The starting design is a 65-residue helical minibinder that lies against dihydroneopterin aldolase from Alteromonadaceae, mainly through its third helix, with support from its first.

Target sequence: MDKIHIEGLQLFAVIGVYDWERLSPQKLIVDVVLHISLEQAAMTDSLEDTVDYAQVAGDLETLTNTCQPKLLEHLAGKMCQLILENYPVQTVEIKLSKPDILAKANNVAVQMVRSKLATEK

Starting binder: GPEPFTEAELEAIFRRIAEALERGDPLSEIIEMLRENLALAERLGNEAEFISHFRSFLEFVEQRQ

All structures and outcomes here are computed, with effects on binding inferred from predicted complexes and never measured.

Along the binder's third helix, Glu49, Phe50 and His53 gather around the target's Trp20, while His53 and Ser56 meet its Gln26. Further on, binder Phe57 and Phe60 flank target Pro25, Phe60 also rests on target Phe12, and binder Glu59 forms a salt bridge with target Lys27. From the first helix, Phe14 and Arg15 lean on the target's Leu23.

Changing binder Phe57 to His is predicted to reduce affinity. The phenyl ring spans the target's Ser24 and Pro25, whereas histidine keeps only Ser24, and binder Glu49 also loses touch with target Ile101. The smaller, more polar ring probably covers the proline less well.

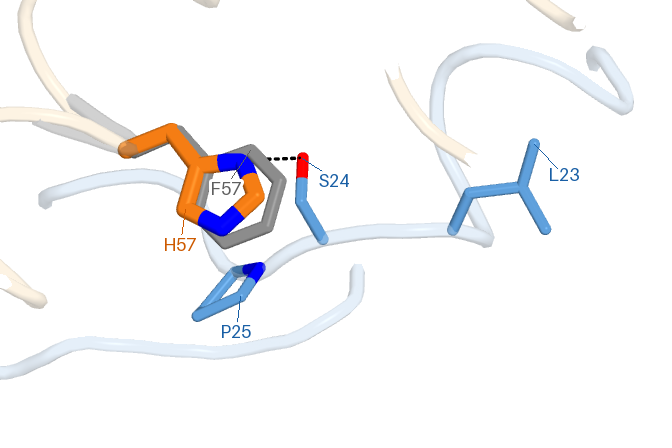
Phe57 to His beside target Leu23, Ser24 and Pro25, with the old side chain gray, the new one orange and target residues blue. In every panel, a dashed line is a polar contact in that particular model; the description keeps to bonds found in a majority of the models.

When His53 to Gln is introduced, predicted binding improves. Histidine touches target Trp20 and Glu21 and hydrogen-bonds to Gln26. Glutamine stays on Trp20 but bonds to both the backbone and side chain of target Ser24, while binder Ser52 and Ser56 take up bonds to Gln26. The flexible amide seems to allow a fuller polar network, and this mutant becomes the running best.

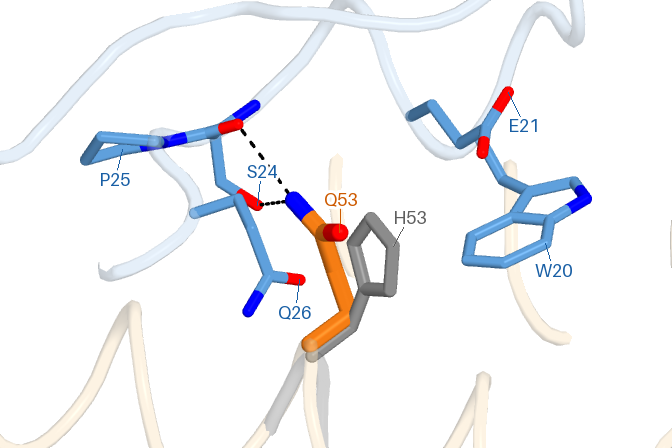
His53 to Gln among target Trp20, Glu21, Ser24, Pro25 and Gln26.

If binder Phe60 is changed to Glu, binding is expected to weaken sharply. Phenylalanine lies against the target's Phe12 and Pro25, but the mutant cannot be placed reliably, so it has no contacts to interpret. A carboxylate is presumably a poor partner for those nonpolar rings.

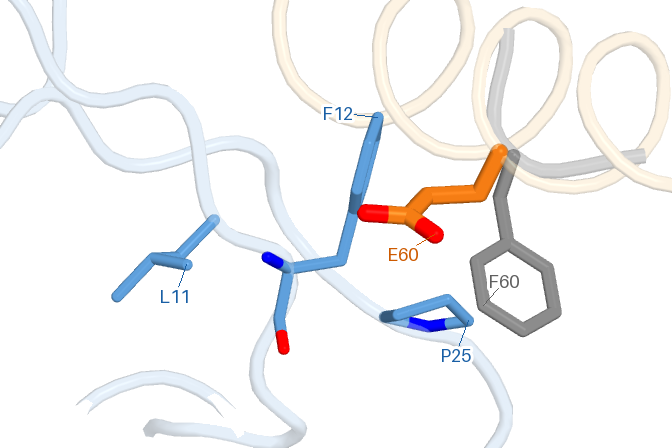
Phe60 to Glu, laid onto the earlier design's pose, near target Leu11, Phe12 and Pro25.

The Gln53 to Asn mutant is predicted to bind far more weakly than the running best. One methylene shorter, the amide still touches target Trp20 but bonds to Gln26 instead of Ser24, and binder Ser52 and Ser56 lose their bonds to Gln26. Reach apparently matters as much as the functional group.

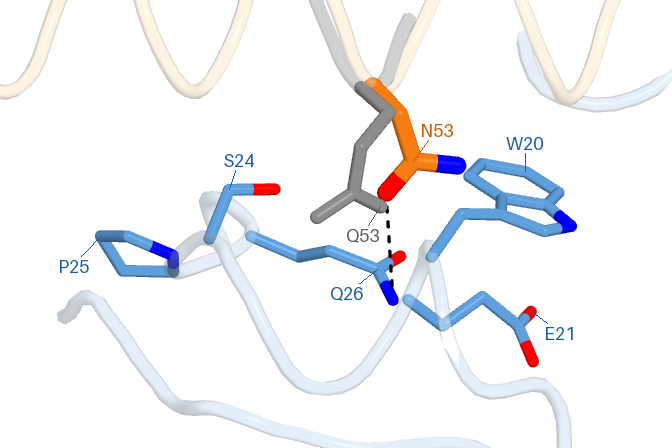
Gln53 to Asn with target Trp20, Ser24 and Gln26.

For binder Phe60 to Ala, predicted binding is much lower, again with no dependable placement of the binder. Alanine adds no charge, so losing the ring's cover of target Phe12 and Pro25 seems damaging enough by itself.

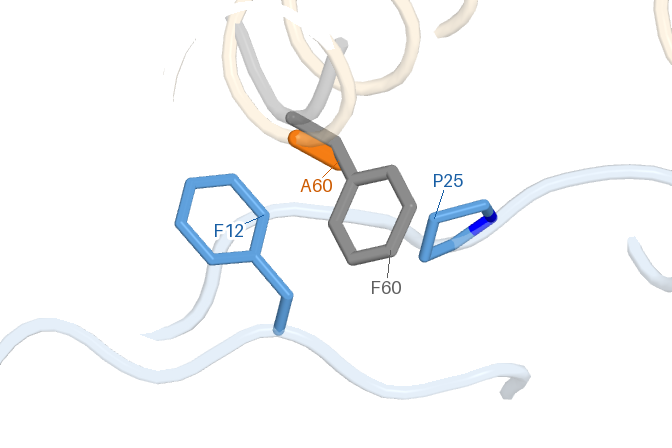
Phe60 to Ala opposite target Phe12 and Pro25.

Incorporating Glu49 to Arg is predicted to boost affinity. Both side chains rest on the target's Trp20 and no salt bridge appears, so the contacts do not explain the gain. Arginine may suit the indole better, or benefit from the target's nearby acidic Glu21. The running best now carries Gln53 and Arg49.

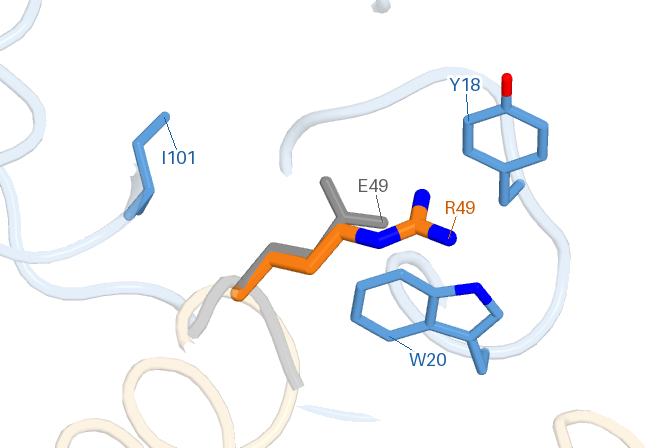
Glu49 to Arg near target Tyr18, Trp20 and Ile101.

When binder Ser56 to Gln is introduced, modelled binding is greatly weakened. Serine fits against target Gln26 and Lys27, bonding to the former and to the backbone of the latter. Glutamine keeps the backbone bond, but neither it nor binder Ser52 bonds to Gln26. Contacts also shift as far away as binder Phe14 and Ala48, suggesting that the longer side chain unsettles how the binder sits.

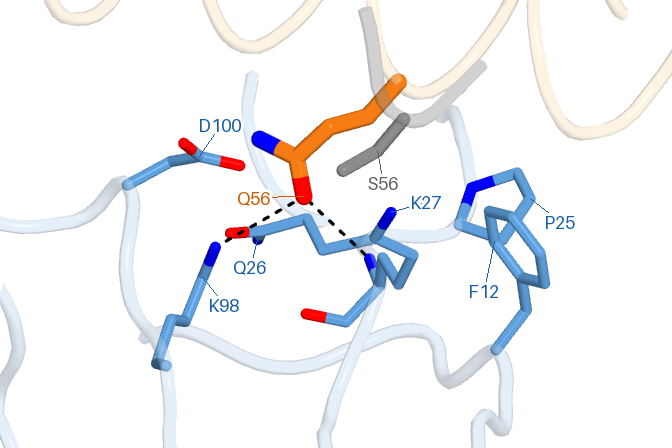
Ser56 to Gln beside target Pro25, Gln26 and Lys27.

If Gln53 to Asn is made again, now alongside Arg49, binding is once more expected to fall steeply. Asparagine touches target Trp20 and Gln26 without bonding to Ser24, and binder Ser52 and Ser56 again let go of their bonds to Gln26. Arg49 does not appear to compensate for the shorter amide.

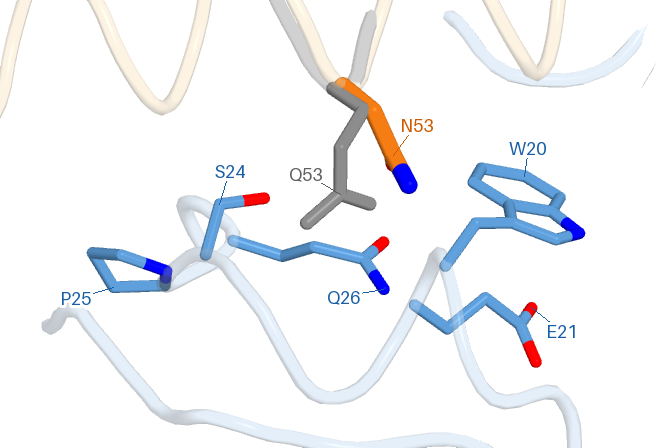
Gln53 to Asn in the Arg49 background, with target Trp20, Ser24 and Gln26.

The binder's Ala48 to Met mutant is on par with the running best in predicted binding. Alanine meets the target loop at Leu102 and Ala103, and methionine meets it at Ile101 and Ala103. The bonds from binder Ser52 and Ser56 to target Gln26 give way to one from Gln53. This looks like an even trade, and Ala48 stays.

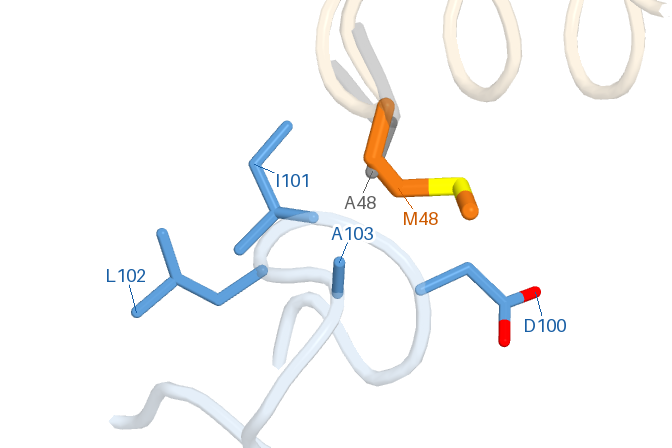
Ala48 to Met against target Ile101, Leu102 and Ala103.

For binder Ser52 to Leu, computed binding is far lower. Leucine gives up serine's hydrogen bond to target Gln26 for contact with Ile101, while binder Ser56 loses its own Gln26 bond and Ala48 leaves target Ala103. Binder Gln53 picks up Gln26, as it does in the tolerated Met48 mutant, so the rearranged bonds alone seem an insufficient explanation. Leucine's bulk in this polar spot may be the added cost.

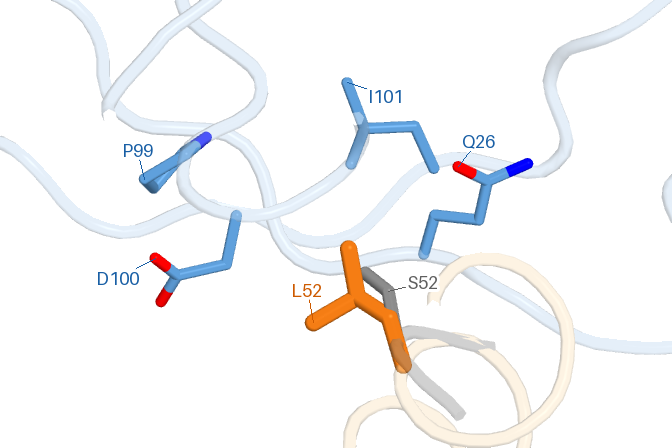
Ser52 to Leu near target Gln26, Pro99, Asp100 and Ile101.

Incorporating Phe14 to Met in the binder's first helix is predicted to raise affinity. Phenylalanine touches target Trp20 and Leu23. Methionine keeps only Leu23, and binder Leu10 now reaches Trp20. A slimmer, flexible hydrophobe may let the helix settle more comfortably. Met14 joins Arg49 and Gln53 in the running best.

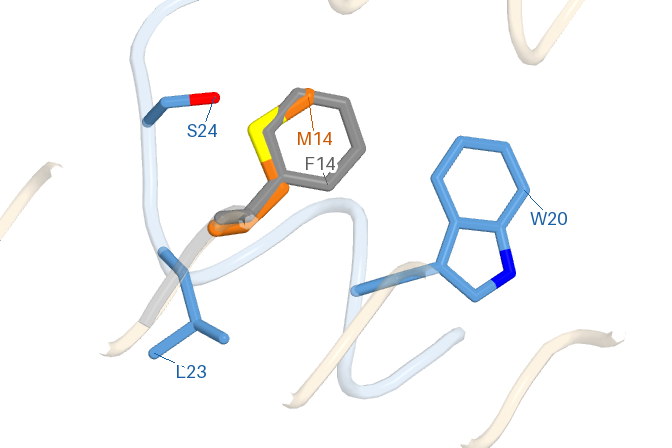
Phe14 to Met with target Trp20, Leu23 and Ser24.

When binder Phe60 to Tyr is introduced, predicted binding is essentially unchanged. Tyrosine covers target Phe12 and Pro25 just as phenylalanine does, and its hydroxyl finds no partner on the target. Set beside glutamate and alanine, this suggests that the aromatic ring is what counts. Phe60 is retained.

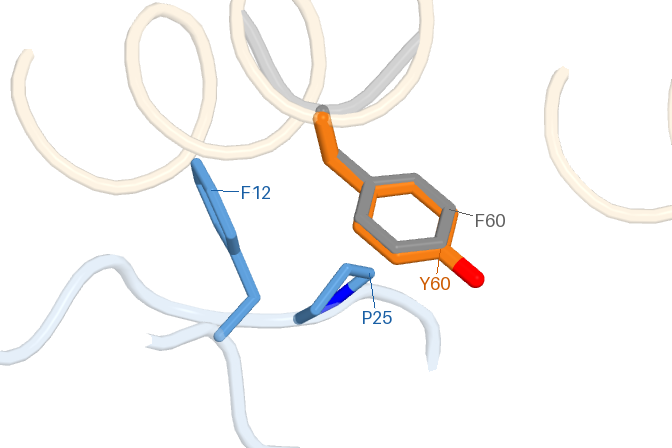
Phe60 to Tyr against target Phe12 and Pro25.

If binder Glu22 is changed to Lys, binding is expected to stay about the same. Neither residue makes lasting contact with the target, which probably explains why a full charge reversal goes unnoticed. The substitution is not kept.

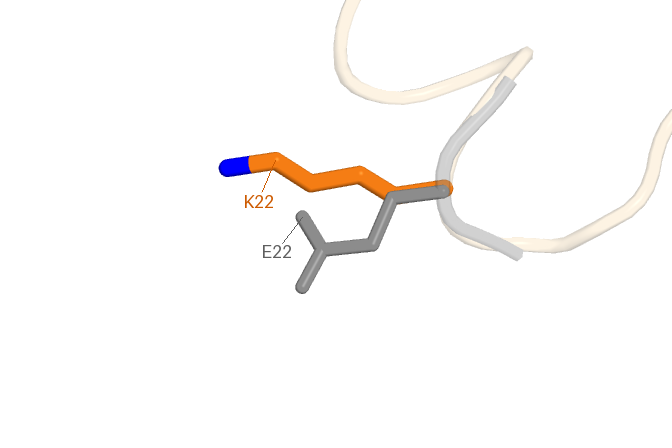
Glu22 to Lys, with no target residue close enough to draw.

The Gln53 to Thr mutant has much weaker predicted binding than the running best. Threonine keeps only the contact with target Trp20. The bonds to Ser24 disappear, as do those from binder Ser52 and Ser56 to target Gln26. Its hydroxyl presumably sits too close to the helix to stand in for the amide.

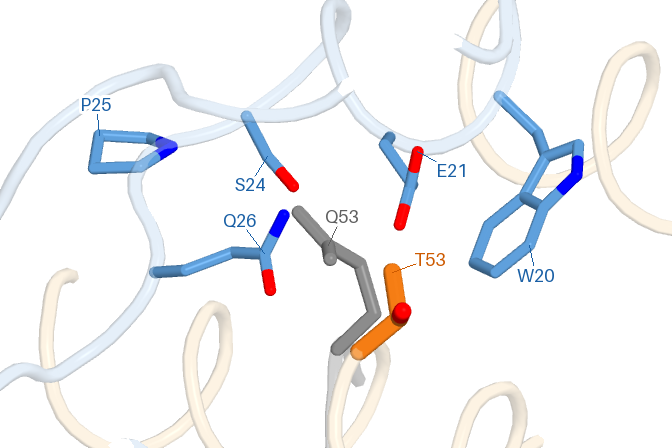
Gln53 to Thr among target Trp20, Ser24 and Gln26.

For Gln53 to Ile, modelled binding is also far lower. Isoleucine touches target Trp20, Glu21 and Gln26, but its side chain cannot hydrogen-bond to Ser24, and the same serine bonds to Gln26 are lost. Nonpolar contact seems a poor replacement for the polar network.

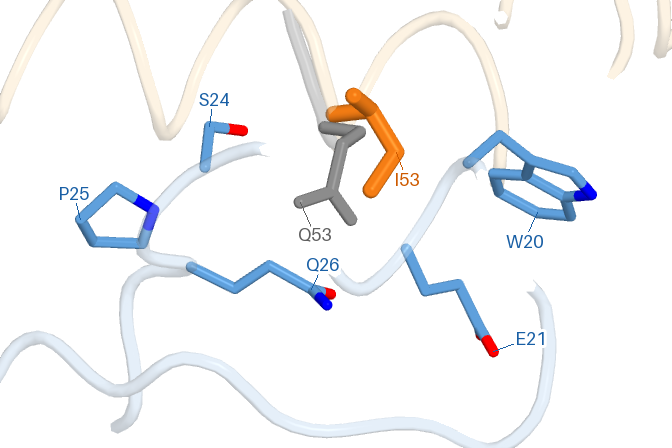
Gln53 to Ile with target Trp20, Glu21, Ser24 and Gln26.

Incorporating binder Glu11 to Leu is not expected to alter affinity. Glutamate touches target Leu23 and sits near the like charge of Asp19. Leucine removes that pairing and touches both residues, but binder Arg15 loses Leu23. The effects may cancel, or the repulsion may be mild to begin with. Glu11 stays.

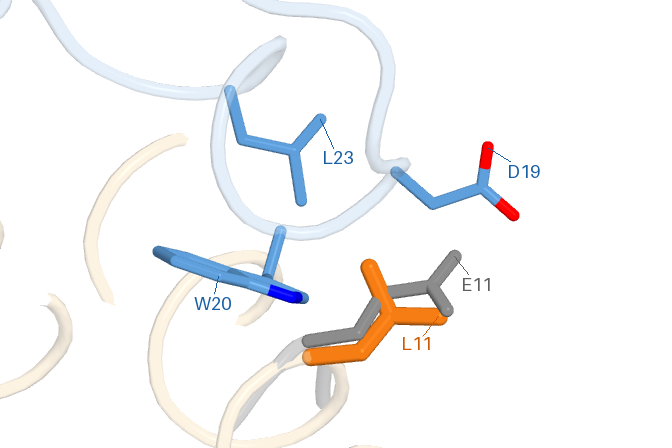
Glu11 to Leu near target Asp19, Trp20 and Leu23.

When binder Phe57 to Leu is introduced, predicted binding is weakened. Like histidine, leucine keeps target Ser24 and loses Pro25. Since a polar and a nonpolar replacement fall short in the same way, the size and shape of the phenyl ring are probably what secure the proline contact.

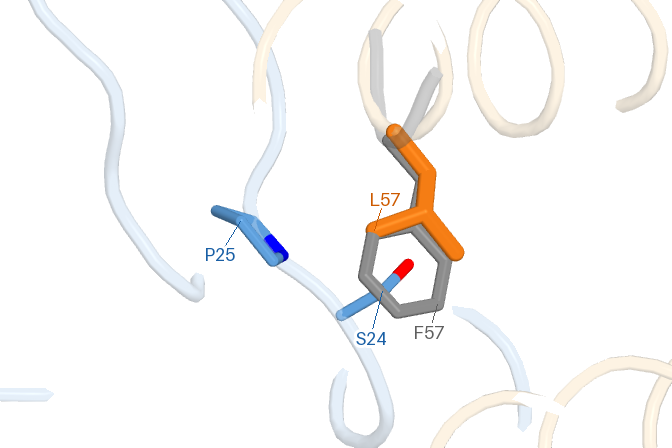
Phe57 to Leu beside target Ser24 and Pro25.

If binder Ala48 is changed to Tyr, binding is expected to drop severely. Alanine sits against target Leu102 and Ala103, whereas the mutant yields no trustworthy binding geometry. Given that methionine is tolerated, the loop may accommodate a flexible chain but not a broad, rigid ring.

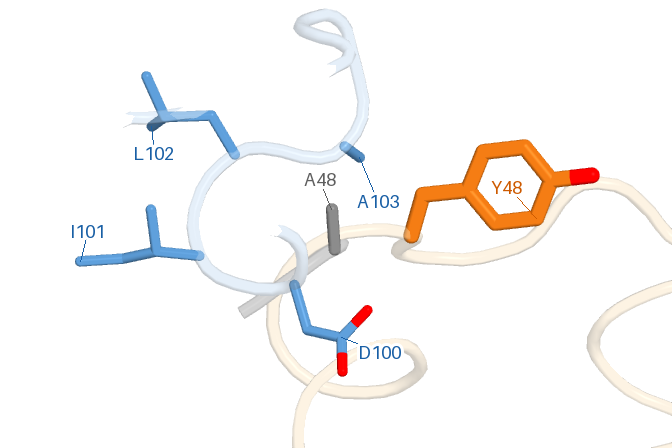
Ala48 to Tyr by the target loop from Asp100 to Ala103.

The Gln53 to Tyr mutant is predicted to bind far less well than the running best. The ring contacts target Trp20, Glu21 and Gln26 but makes no bond to Ser24, and binder Ser52 loses its bond to Gln26. In the first helix, Glu7 gains a hydrogen bond to target Trp20, but Leu10 and Met14 lose their hold on Trp20 and Leu23, respectively. The bulky ring may disturb both helices.

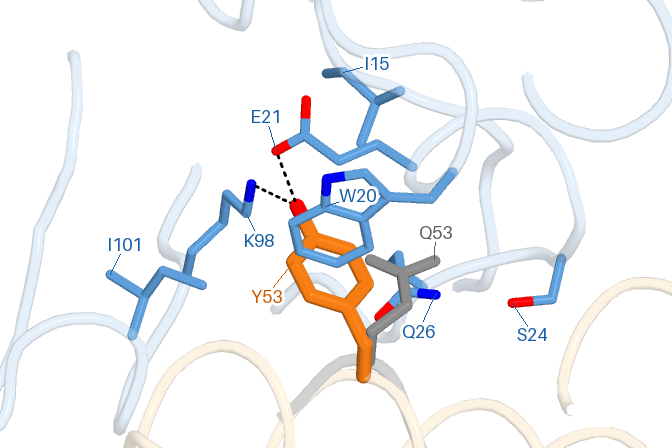
Gln53 to Tyr among target Trp20, Glu21, Ser24 and Gln26.

The best design overall therefore combines Phe14 to Met, Glu49 to Arg and His53 to Gln. Its interface is modelled with confidence, and its predicted binding is far better than that of the starting design.

Final binder: GPEPFTEAELEAIMRRIAEALERGDPLSEIIEMLRENLALAERLGNEARFISQFRSFLEFVEQRQ

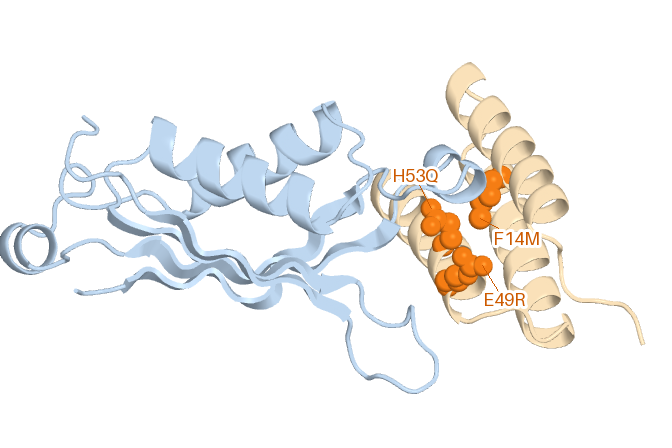
The final complex, with the target pale blue, the binder pale orange and the substituted Met14, Arg49 and Gln53 side chains as orange spheres.

Against this target, the predictions favor a polar center with nonpolar cover on either side. At the center they favor glutamine at binder position 53, the only residue tried there that bonds to target Ser24, together with small serines at 52 and 56 that engage target Gln26. On one side, target Phe12 and Pro25 call for phenylalanine or tyrosine at binder position 60 and phenylalanine at 57. On the other, around target Trp20 and Leu23, arginine is preferred to glutamate at binder position 49 and methionine to phenylalanine at 14. The salt bridge from binder Glu59 to target Lys27 persists, though its contribution is untested.

The predictions argue against shorter, purely nonpolar or aromatic side chains at binder position 53, added bulk at 52 or 56, giving up the phenyl ring at 57 or 60, and a large ring at 48. The substitutions tried at 11 and 22 make little predicted difference.